# Fitting a helical minibinder to a RES domain protein

How can a small helical protein cover a surface that is greasy in one place and polar in the next? The site on this target, a RES domain-containing protein from Desulfoluna, combines exposed leucines and aromatic rings with acidic side chains and backbone groups able to form hydrogen bonds. A binder has to bury the nonpolar parts without leaving the polar ones short of partners.

Target sequence: MITLYRITSRRFGRDAAEAFSGDGARLYPGRWNSGGTPVVYTAETLSLAMLEMLVHLDEAMLAQRYVYFTLEVPDASVISLSPLLLPEGWASYPAPSATRQLGDAWLLAGEFLALKVPSALNPVEHTFLINPSHPDFSHCTVSGPISFVFDERLKDRT

Starting binder: MRERRRRRREERRELFQEAMEILAELADRLAYDGYDPEALRRLIERYEALLEKMRRRFGSPDADSVGNVVFLEALARQVAGRFR

Computed backbone of the complex, before any changes:
């Protein structure tokens, strides 16, 4: 089992079904998907999940209340994208079309519950894309929501 | 029933994983040691045979494997584009 972490705002993370619906990324795509496709972004560690949010949050959003969930995923349900197969510029900002196209194709394939890719922010650690429609999701264990707020010192990032 | 579906799904996943491993090996050989044309040709032949096996074994009109081939072809284009 691999333990993964997902942060949502308290408003959009009332329960596991909402947090793992994939609606957030469907409406506001990430690096590895195009709009219209449900997918869930999770992080290898809670600290990575927090860092991934911090790069997009302004001061007002940092003051909001957040929750995190844990997702325990069977190892056999995960496939890793070898670093040798990463498209050129995969970590750039803004994200290139190549990473979106690969994630879309992986979701269409539907073969594995999870795709393990390096984090663009910290390539030593990983982001896991979760296909919320995959039947192996029923073999996962979800815990949460667990409330937190970002440390007040983070609000002085101007 | 359940066991037969599990074995079929496991076979499909094994073929998918093998295809990704072949592509990673192709990328590695193209990046690090001037290529041996025969070794590369054998890997390409294995990859193409594997895709054909996936289409034959799992490629019915309603089959889930169409998306697998699309994903693997996207990866192959990415690898090929690095070495033009």
């Amino acid at each position: 089992m691999i333990t993964l972490y997902r942060i949502t705002s308290r408003r959009f993370g009332r329960d596991a079904a909402e947090a793992f619906s994939g609606d957030g990324a469907r409406l506001y795509p990430g690096r590895w998907n195009s709009g219209g496709t449900p997918v869930v972004y999770t992080a290898e560690t809670l600290s990575l999940a927090m860092l991934e949010m911090l790069v997009h949050l302004d001061e007002a959003m940092l003051a909001q209340r957040y929750v995190y969930f844990t997702l325990e995923v069977p190892d056999a349900s995960v496939i890793s994208l070898s670093p040798l197969l990463l498209p050129e510029g995969w970590a750039s900002y803004p994200a290139p079309s190549a990473t979106r196209q690969l994630g879309d194709a992986w979701l269409l394939a539907g073969e594995f519950l999870a795709l393990k890719v390096p984090s663009a922010l910290n390539p030593v650690e990983h982001t896991f894309l979760i296909n919320p429609s995959h039947p192996d999701f029923s073999h996962c264990t979800v815990s949460g929501p667990i409330s937190f707020v970002f440390d007040e010192r983070l609000k002085d990032r101007t | 029933m359940r066991e037969r579906r599990r074995r079929r799904r496991e076979e499909r996943r094994e073929l998918f994983q093998e295809a990704m491993e072949i592509l990673a090996e192709l990328a590695d050989r193209l990046a690090y040691d001037g290529y041996d044309p025969e070794a590369l040709r054998r890997l390409i032949e294995r990859y193409e045979a594997l895709l054909e096996k996936m289409r034959r074994r799992f490629g019915s009109p309603d089959a889930d494997s169409v998306g697998n081939v699309v994903f693997l072809e996207a990866l192959a284009r990415q690898v090929a584009g690095r070495f033009r």

The binder meets the site with its first and third helices. All structures and outcomes here are computed, and none has been confirmed by experiment. Each trial makes substitutions in the baseline, the best binder so far, and is compared with it.

## Trial 1: R9Q + E10R + R13W

On the binder's first helix, Arg9 grazes target Glu111 and Glu10 has no lasting contact. Arg13 forms salt bridges with target Glu111 and Asp136, bonds to the Glu111 backbone and rests on Phe112. What happens when this cluster of charges is rearranged and an aromatic ring added?

Result: Predicted binding is improved, and all three substitutions enter the baseline. Trp13 lies against target Ala76 and Phe112 and hydrogen-bonds to the Val78 backbone, while Gln9 brushes Asp136 and Arg10 stays clear. Burying the indole may outweigh the lost salt bridges, though its contribution is not isolated.

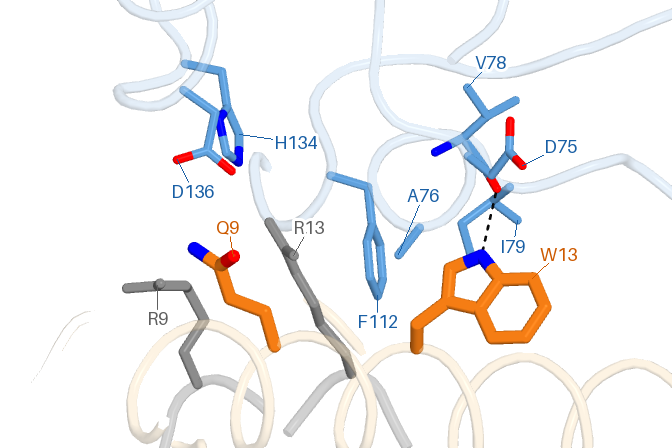
R13W and R9Q near target Ala76, Val78, Phe112 and Asp136, with old side chains gray, new ones orange and target residues blue. These views use one predicted model apiece and draw its polar contacts as dashes; a bond that most other predictions lack is treated as absent in the text.

## Trial 2: M20I

Binder Met20, on the first helix, lies across target Ile79, Ser80, Leu81 and Leu85. How does a shorter, branched side chain fare here?

Result: The substitution is expected to enhance affinity and is kept. Ile20 touches target Ile79, Ser80, Ser82 and Leu85 only lightly, so contacts do not explain the gain. Isoleucine may simply have less flexibility to lose on binding.

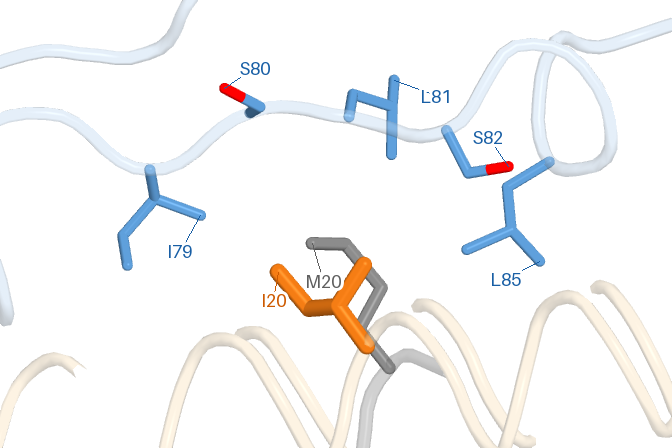
M20I beside target Ile79, Ser80, Leu81, Ser82 and Leu85.

## Trial 3: I20V + G67A + L75Y

Binder Ile20 has the light contacts just described. On the third helix, Gly67 skims target Ala109 and Glu111, and Leu75 sits among target Leu81, Leu85 and Leu102. What follows from shrinking the first and enlarging the other two?

Result: Predicted binding is greatly reduced, with no reliable placement of the binder, so the baseline stands. Tyrosine's ring and hydroxyl may fit poorly among the leucines, but either other substitution could contribute.

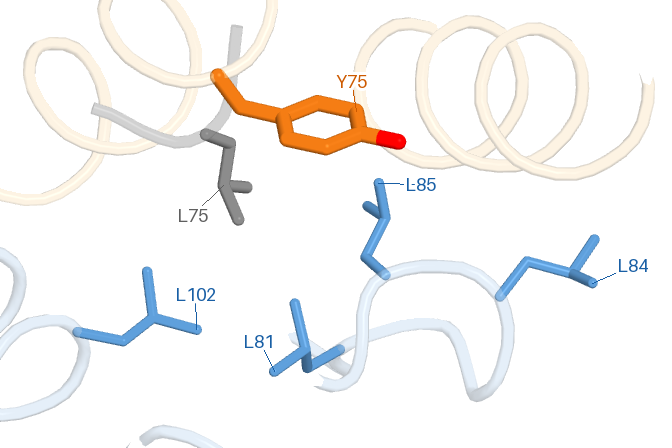
L75Y overlaid on the earlier pose, with target Leu81, Leu84, Leu85 and Leu102.

## Trial 4: R12E + F16H + V79L

Binder Arg12 bonds to the backbone of target Glu111 and leans on Phe112. Its helix neighbor Phe16 covers target Ile79, Glu111 and Phe112, and the third helix's Val79 grazes target Leu85. How does the site respond to a reversed charge, a more polar ring and a longer aliphatic side chain?

Result: The set is expected to reduce affinity sharply and is dropped. No dependable complex emerges. Glu12 could repel target Glu111, and His16 would offer a poorer nonpolar cover.

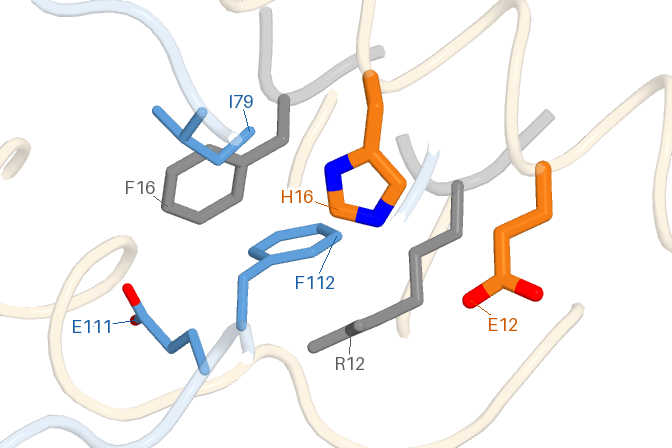
F16H and R12E superimposed on the earlier pose, near target Ile79, Glu111 and Phe112.

## Trial 5: D28E + Q78I + A80L

Binder Asp28, on the first helix, rests against target Leu84. On the third, Gln78 bonds to the backbone of target Leu85 and Ala80 makes no stable contact. What does a longer acid with two more hydrophobic side chains do?

Result: Predicted binding is reduced, and the baseline is retained. Ile78 meets target Pro87, Gln101 and Leu102 but gives up the hydrogen bond. Glu28 only brushes target Leu84, and Leu80 finds no partner. Binder Arg12, Gln17 and Ala24 also lose contacts, suggesting a looser first helix.

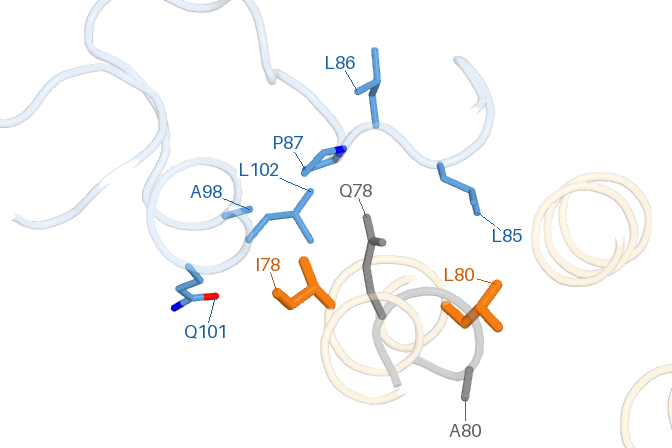
Q78I and A80L with target Leu85, Pro87, Gln101 and Leu102.

## Trial 6: A24V + S65V + L75I

Binder Ala24, on the first helix, touches target Leu84 and Leu85. On the third, Ser65 has no regular partner and Leu75 occupies the leucine cluster. What is the effect of three side chains that branch next to the backbone?

Result: Predicted binding falls steeply, the binding mode becomes uncertain, and the variant is discarded. Such branching is less favorable in helices, and isoleucine may fill the cluster differently from leucine. The causes cannot be separated.

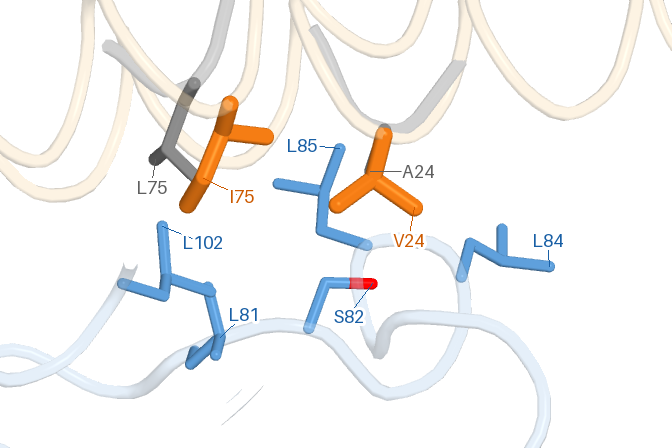
A24V and L75I placed on the earlier pose, with target Leu81, Leu84, Leu85 and Leu102.

## Trial 7: A24V + V70M + L75K

Binder Ala24 and Leu75 face the target's leucines as before. Val70, on the third helix, contacts target Ala109 and bonds through its backbone to Glu111. How do valine, methionine and lysine serve in these places?

Result: This combination is expected to reduce affinity greatly and is not kept. It yields no trustworthy pose. Burying lysine's charge among leucines is a plausible cause, though untested alone.

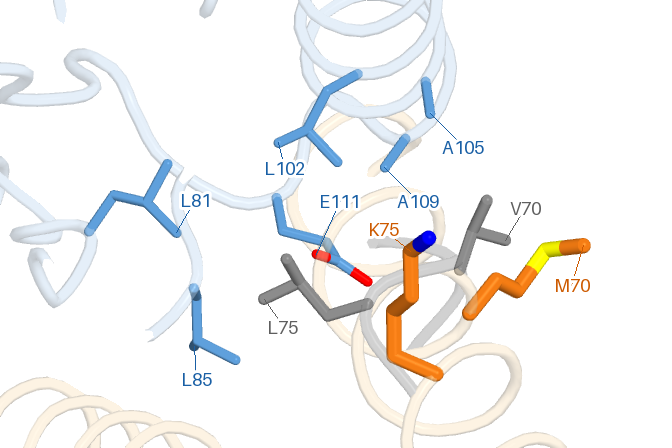
L75K and V70M overlaid on the earlier pose, with target Leu81, Leu85, Leu102, Ala109 and Glu111.

## Trial 8: G67L

Binder Gly67 lightly touches target Ala109 and Glu111. What happens when it gains a hydrophobic side chain?

Result: Predicted binding is much reduced, with no well-defined complex, and glycine stays. The third helix probably passes too close to the target to leave room, which would also fit the loss in the trial containing G67A.

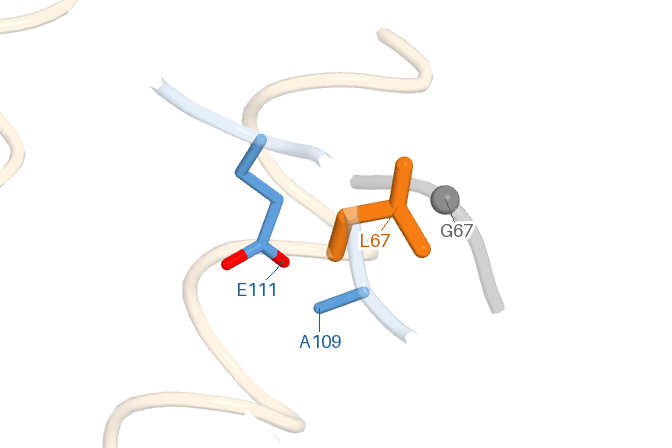
G67L superimposed on the earlier pose beside target Ala109 and Glu111.

## Trial 9: Q17R + A24V + Q78I

Binder Gln17, on the first helix, rests on target Ser80 and bonds to its backbone. Ala24 touches target Leu84 and Leu85, and Gln78 bonds to the Leu85 backbone. How does arginine combine with two substitutions seen before?

Result: Together they are expected to enhance affinity, and they form the new baseline. The binder shifts: Arg17 bonds to the backbone of target Ala76 and Val78 and lies along Ile79, Val24 meets Leu85, and Ile78 covers Pro87 and Leu102. Binder Trp13 trades its bond to target Val78 for one to the Glu111 backbone. Arginine's reach may help anchor this arrangement. A24V and Q78I both appeared in losing sets, so such a loss does not condemn every member.

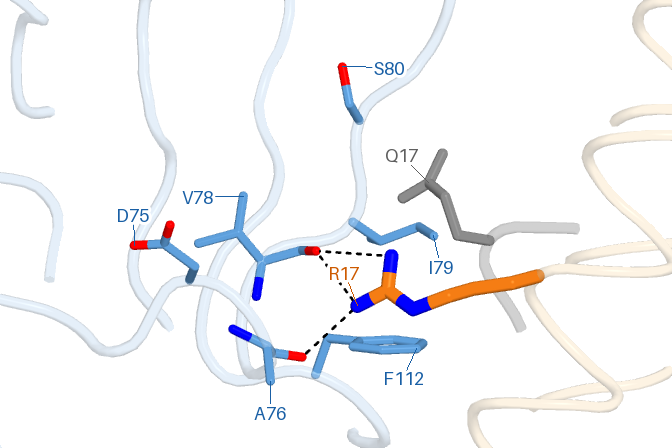
Q17R near target Ala76, Val78, Ile79 and Ser80.

## Trial 10: D62Y

Binder Asp62 lies in a loop and has no persistent contact with the target. What does an aromatic ring do there?

Result: Predicted binding drops heavily, the binder has no reliable position, and aspartate is retained. Contacts offer no explanation. Asp62 might stabilize the turn into the third helix.

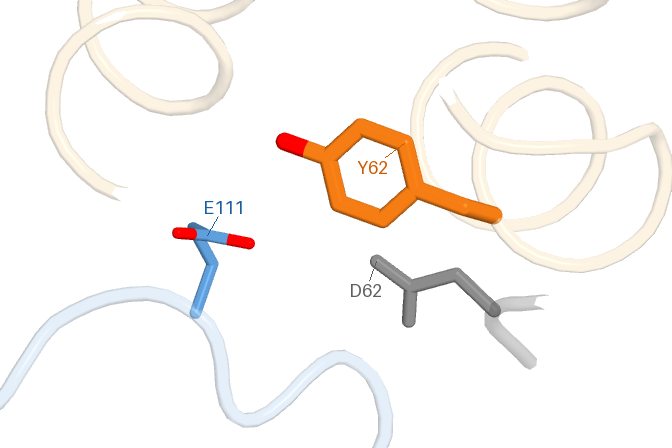
D62Y placed on the earlier pose, with target Glu111.

## Trial 11: R6L + V24I + F71V

Binder Arg6, early in the first helix, hydrogen-bonds to target His139, and Val24 touches target Leu85. Phe71, on the third helix, sits against target Leu102, Ala105 and Trp106. How does an all-aliphatic set compare?

Result: It is expected to reduce affinity severely and is set aside, with no convincing pose. Valine would probably leave much of the ring's space empty, although the loss of Arg6 or the larger Ile24 may also matter.

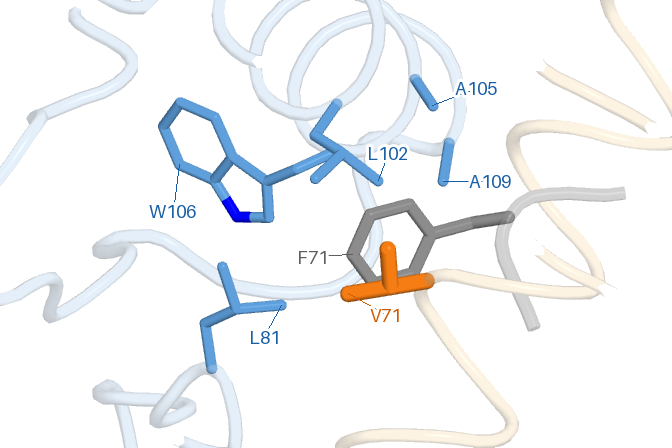
F71V with target Leu102, Ala105, Trp106 and Ala109.

## Trial 12: R17Y + V24L + D28R

Along the binder's first helix, Arg17 bonds to the backbone of target Ala76 and Val78, Val24 meets Leu85, and Asp28 grazes Leu84. What comes of changing all three?

Result: Predicted binding is strongly reduced and the docking is uncertain, so the baseline holds. Tyrosine cannot reproduce arginine's hydrogen bonding, and the larger residues at 24 and 28 could crowd the target's leucines.

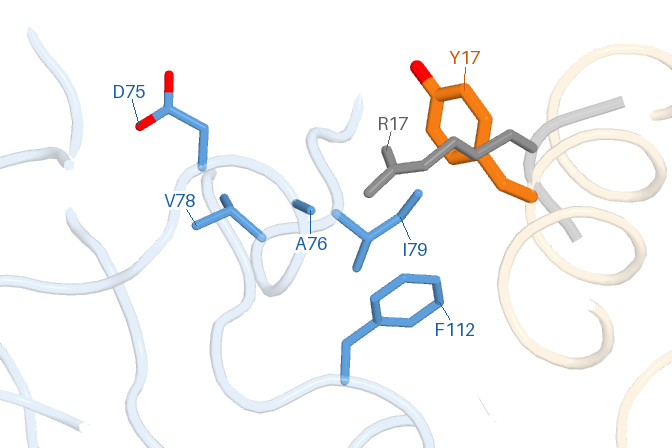
R17Y overlaid on the earlier pose, near target Ala76, Val78, Ile79 and Phe112.

## Trial 13: A27V + D28P + L75F

Binder Ala27 and Asp28 lie by target Leu84, the latter only just touching, while Leu75 contacts target Leu81 and Leu102. How do valine, proline and phenylalanine fare?

Result: A large reduction in affinity is expected, no credible complex forms, and none is carried forward. Proline may disrupt the first helix, and phenylalanine may be the wrong shape for the leucine cluster.

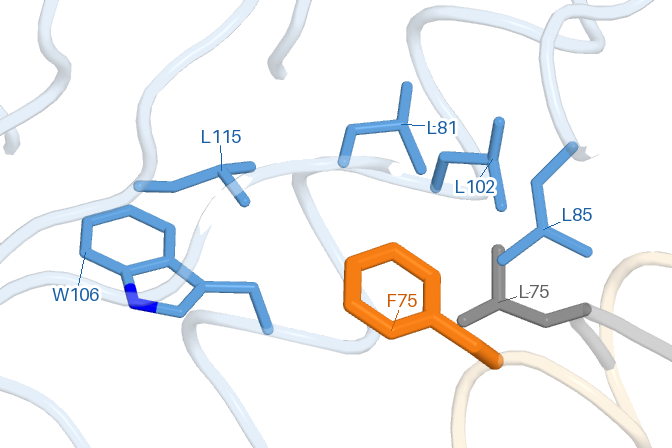
L75F among target Leu81, Leu85, Leu102 and Trp106.

## Trial 14: F58H

Binder Phe58 sits in a loop, with no steady partner on the target. What does a smaller, more polar ring change?

Result: Predicted binding is improved, and His58 joins the baseline. It makes no lasting target contact either, and binder Gln9 loses a hydrogen bond to target Asp136. The contacts leave this gain unexplained.

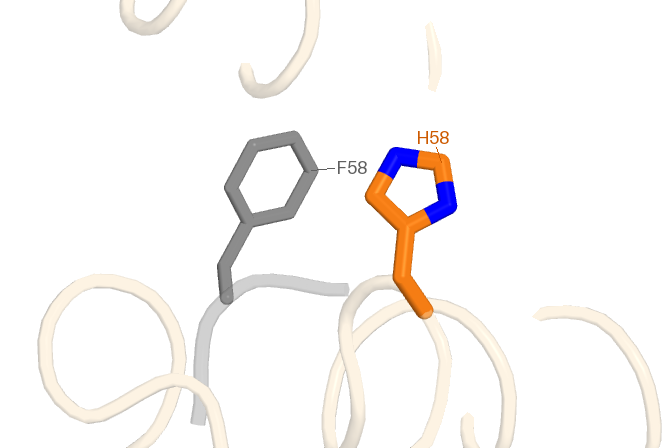
F58H with the old binder laid onto the new pose and no target residue near enough to draw.

## Trial 15: R17Y

Binder Arg17 bonds to the backbone of target Ala76 and Val78 and rests on Ile79. What does tyrosine do when it is the only substitution?

Result: It is expected to reduce affinity, so arginine stays. Tyr17 contacts target Ile79 and Phe112, but the backbone bonds disappear, as do binder Trp13's contact with target Ser77 and its bond to the Glu111 backbone. Aromatic packing apparently does not repay those losses. The milder drop than in trial 12 suggests that V24L or D28R added to the damage there.

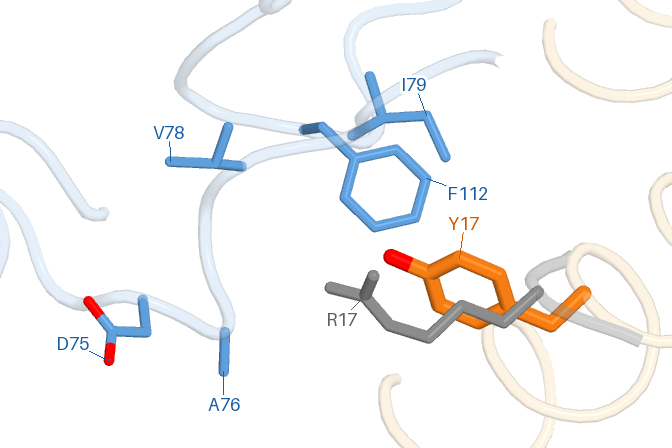
R17Y beside target Ala76, Val78, Ile79 and Phe112.

## Trial 16: D62Y

Binder Asp62 still has no stable target contact, but the baseline now carries His58 nearby. How does tyrosine behave in this setting?

Result: Predicted binding is again greatly reduced, without a dependable pose, and the substitution is rejected. The repeat is consistent with a role for Asp62 in the binder's own structure.

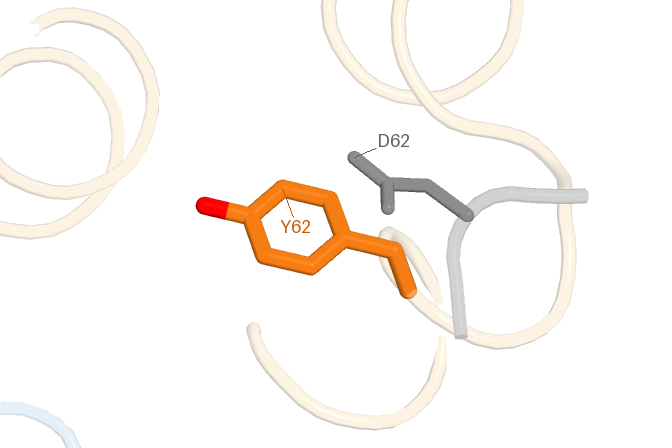
D62Y superimposed on the earlier pose, with no target residue close enough to draw.

## Trial 17: N68V

Binder Asn68, on the third helix, touches target Glu111 and hydrogen-bonds to it. What happens with a nonpolar side chain of similar size?

Result: Valine is expected to reduce affinity greatly and is not adopted. Val68 contacts target Ala109 and Glu111, but the hydrogen bond is gone and binder Val79 loses touch with target Leu85. Covering a carboxylate without giving it a partner is probably costly.

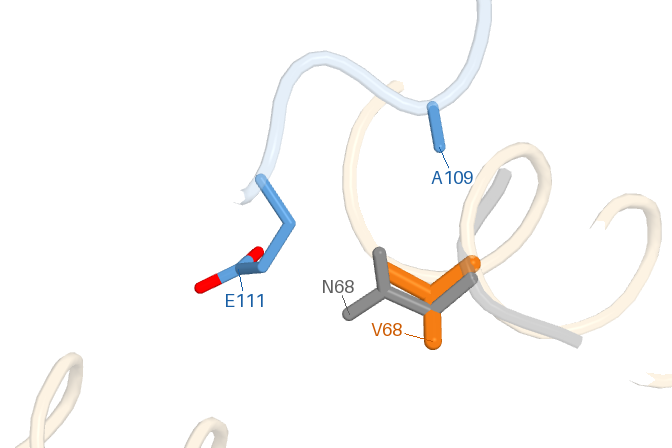
N68V next to target Ala109 and Glu111.

## The final design

The best binder overall is the one from trial 14, carrying R9Q + E10R + R13W + Q17R + M20I + A24V + F58H + Q78I. Its predicted binding is greatly improved over the start, and its interface is modelled with confidence.

Final binder: MRERRRRRQRERWELFREAIEILVELADRLAYDGYDPEALRRLIERYEALLEKMRRRHGSPDADSVGNVVFLEALARIVAGRFR

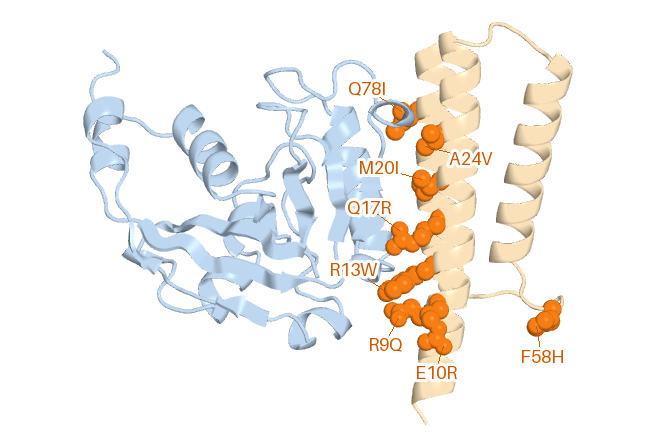
The final complex, with the target pale blue, the binder pale orange and side chains that differ from the start as orange spheres.

## What this target wants from a binder

On the leucine-rich side, the predictions favor compact aliphatic side chains. Binder Ile20, Val24 and Val79 meet target Leu85, Ala27 meets Leu84, Leu75 meets Leu81 and Leu102, and Ile78 meets Leu86, Pro87 and Leu102. Aromatic rings cover the other patches: binder Phe71 by target Leu102, Ala105 and Trp106, Phe16 by Ile79 and Phe112, and Trp13 by Ala76 and Phe112.

Around these, the predictions favor hydrogen-bond donors. Binder Arg12, Trp13 and Asn68 engage target Glu111, Arg17 reaches the backbone of Ala76 and Val78, and Arg82 reaches that of Pro83, Leu84 and Leu86.

The clearest things to avoid, each tested alone in the models, are leucine at binder position 67, valine at 68, and tyrosine at 17 or 62. Replacing binder Leu75, Phe71, Phe16 or Arg12 also looks unfavorable, though that evidence comes only from combined substitutions. Loop positions deserve care too, since 58 and 62 alter predicted binding without steady contact with the target.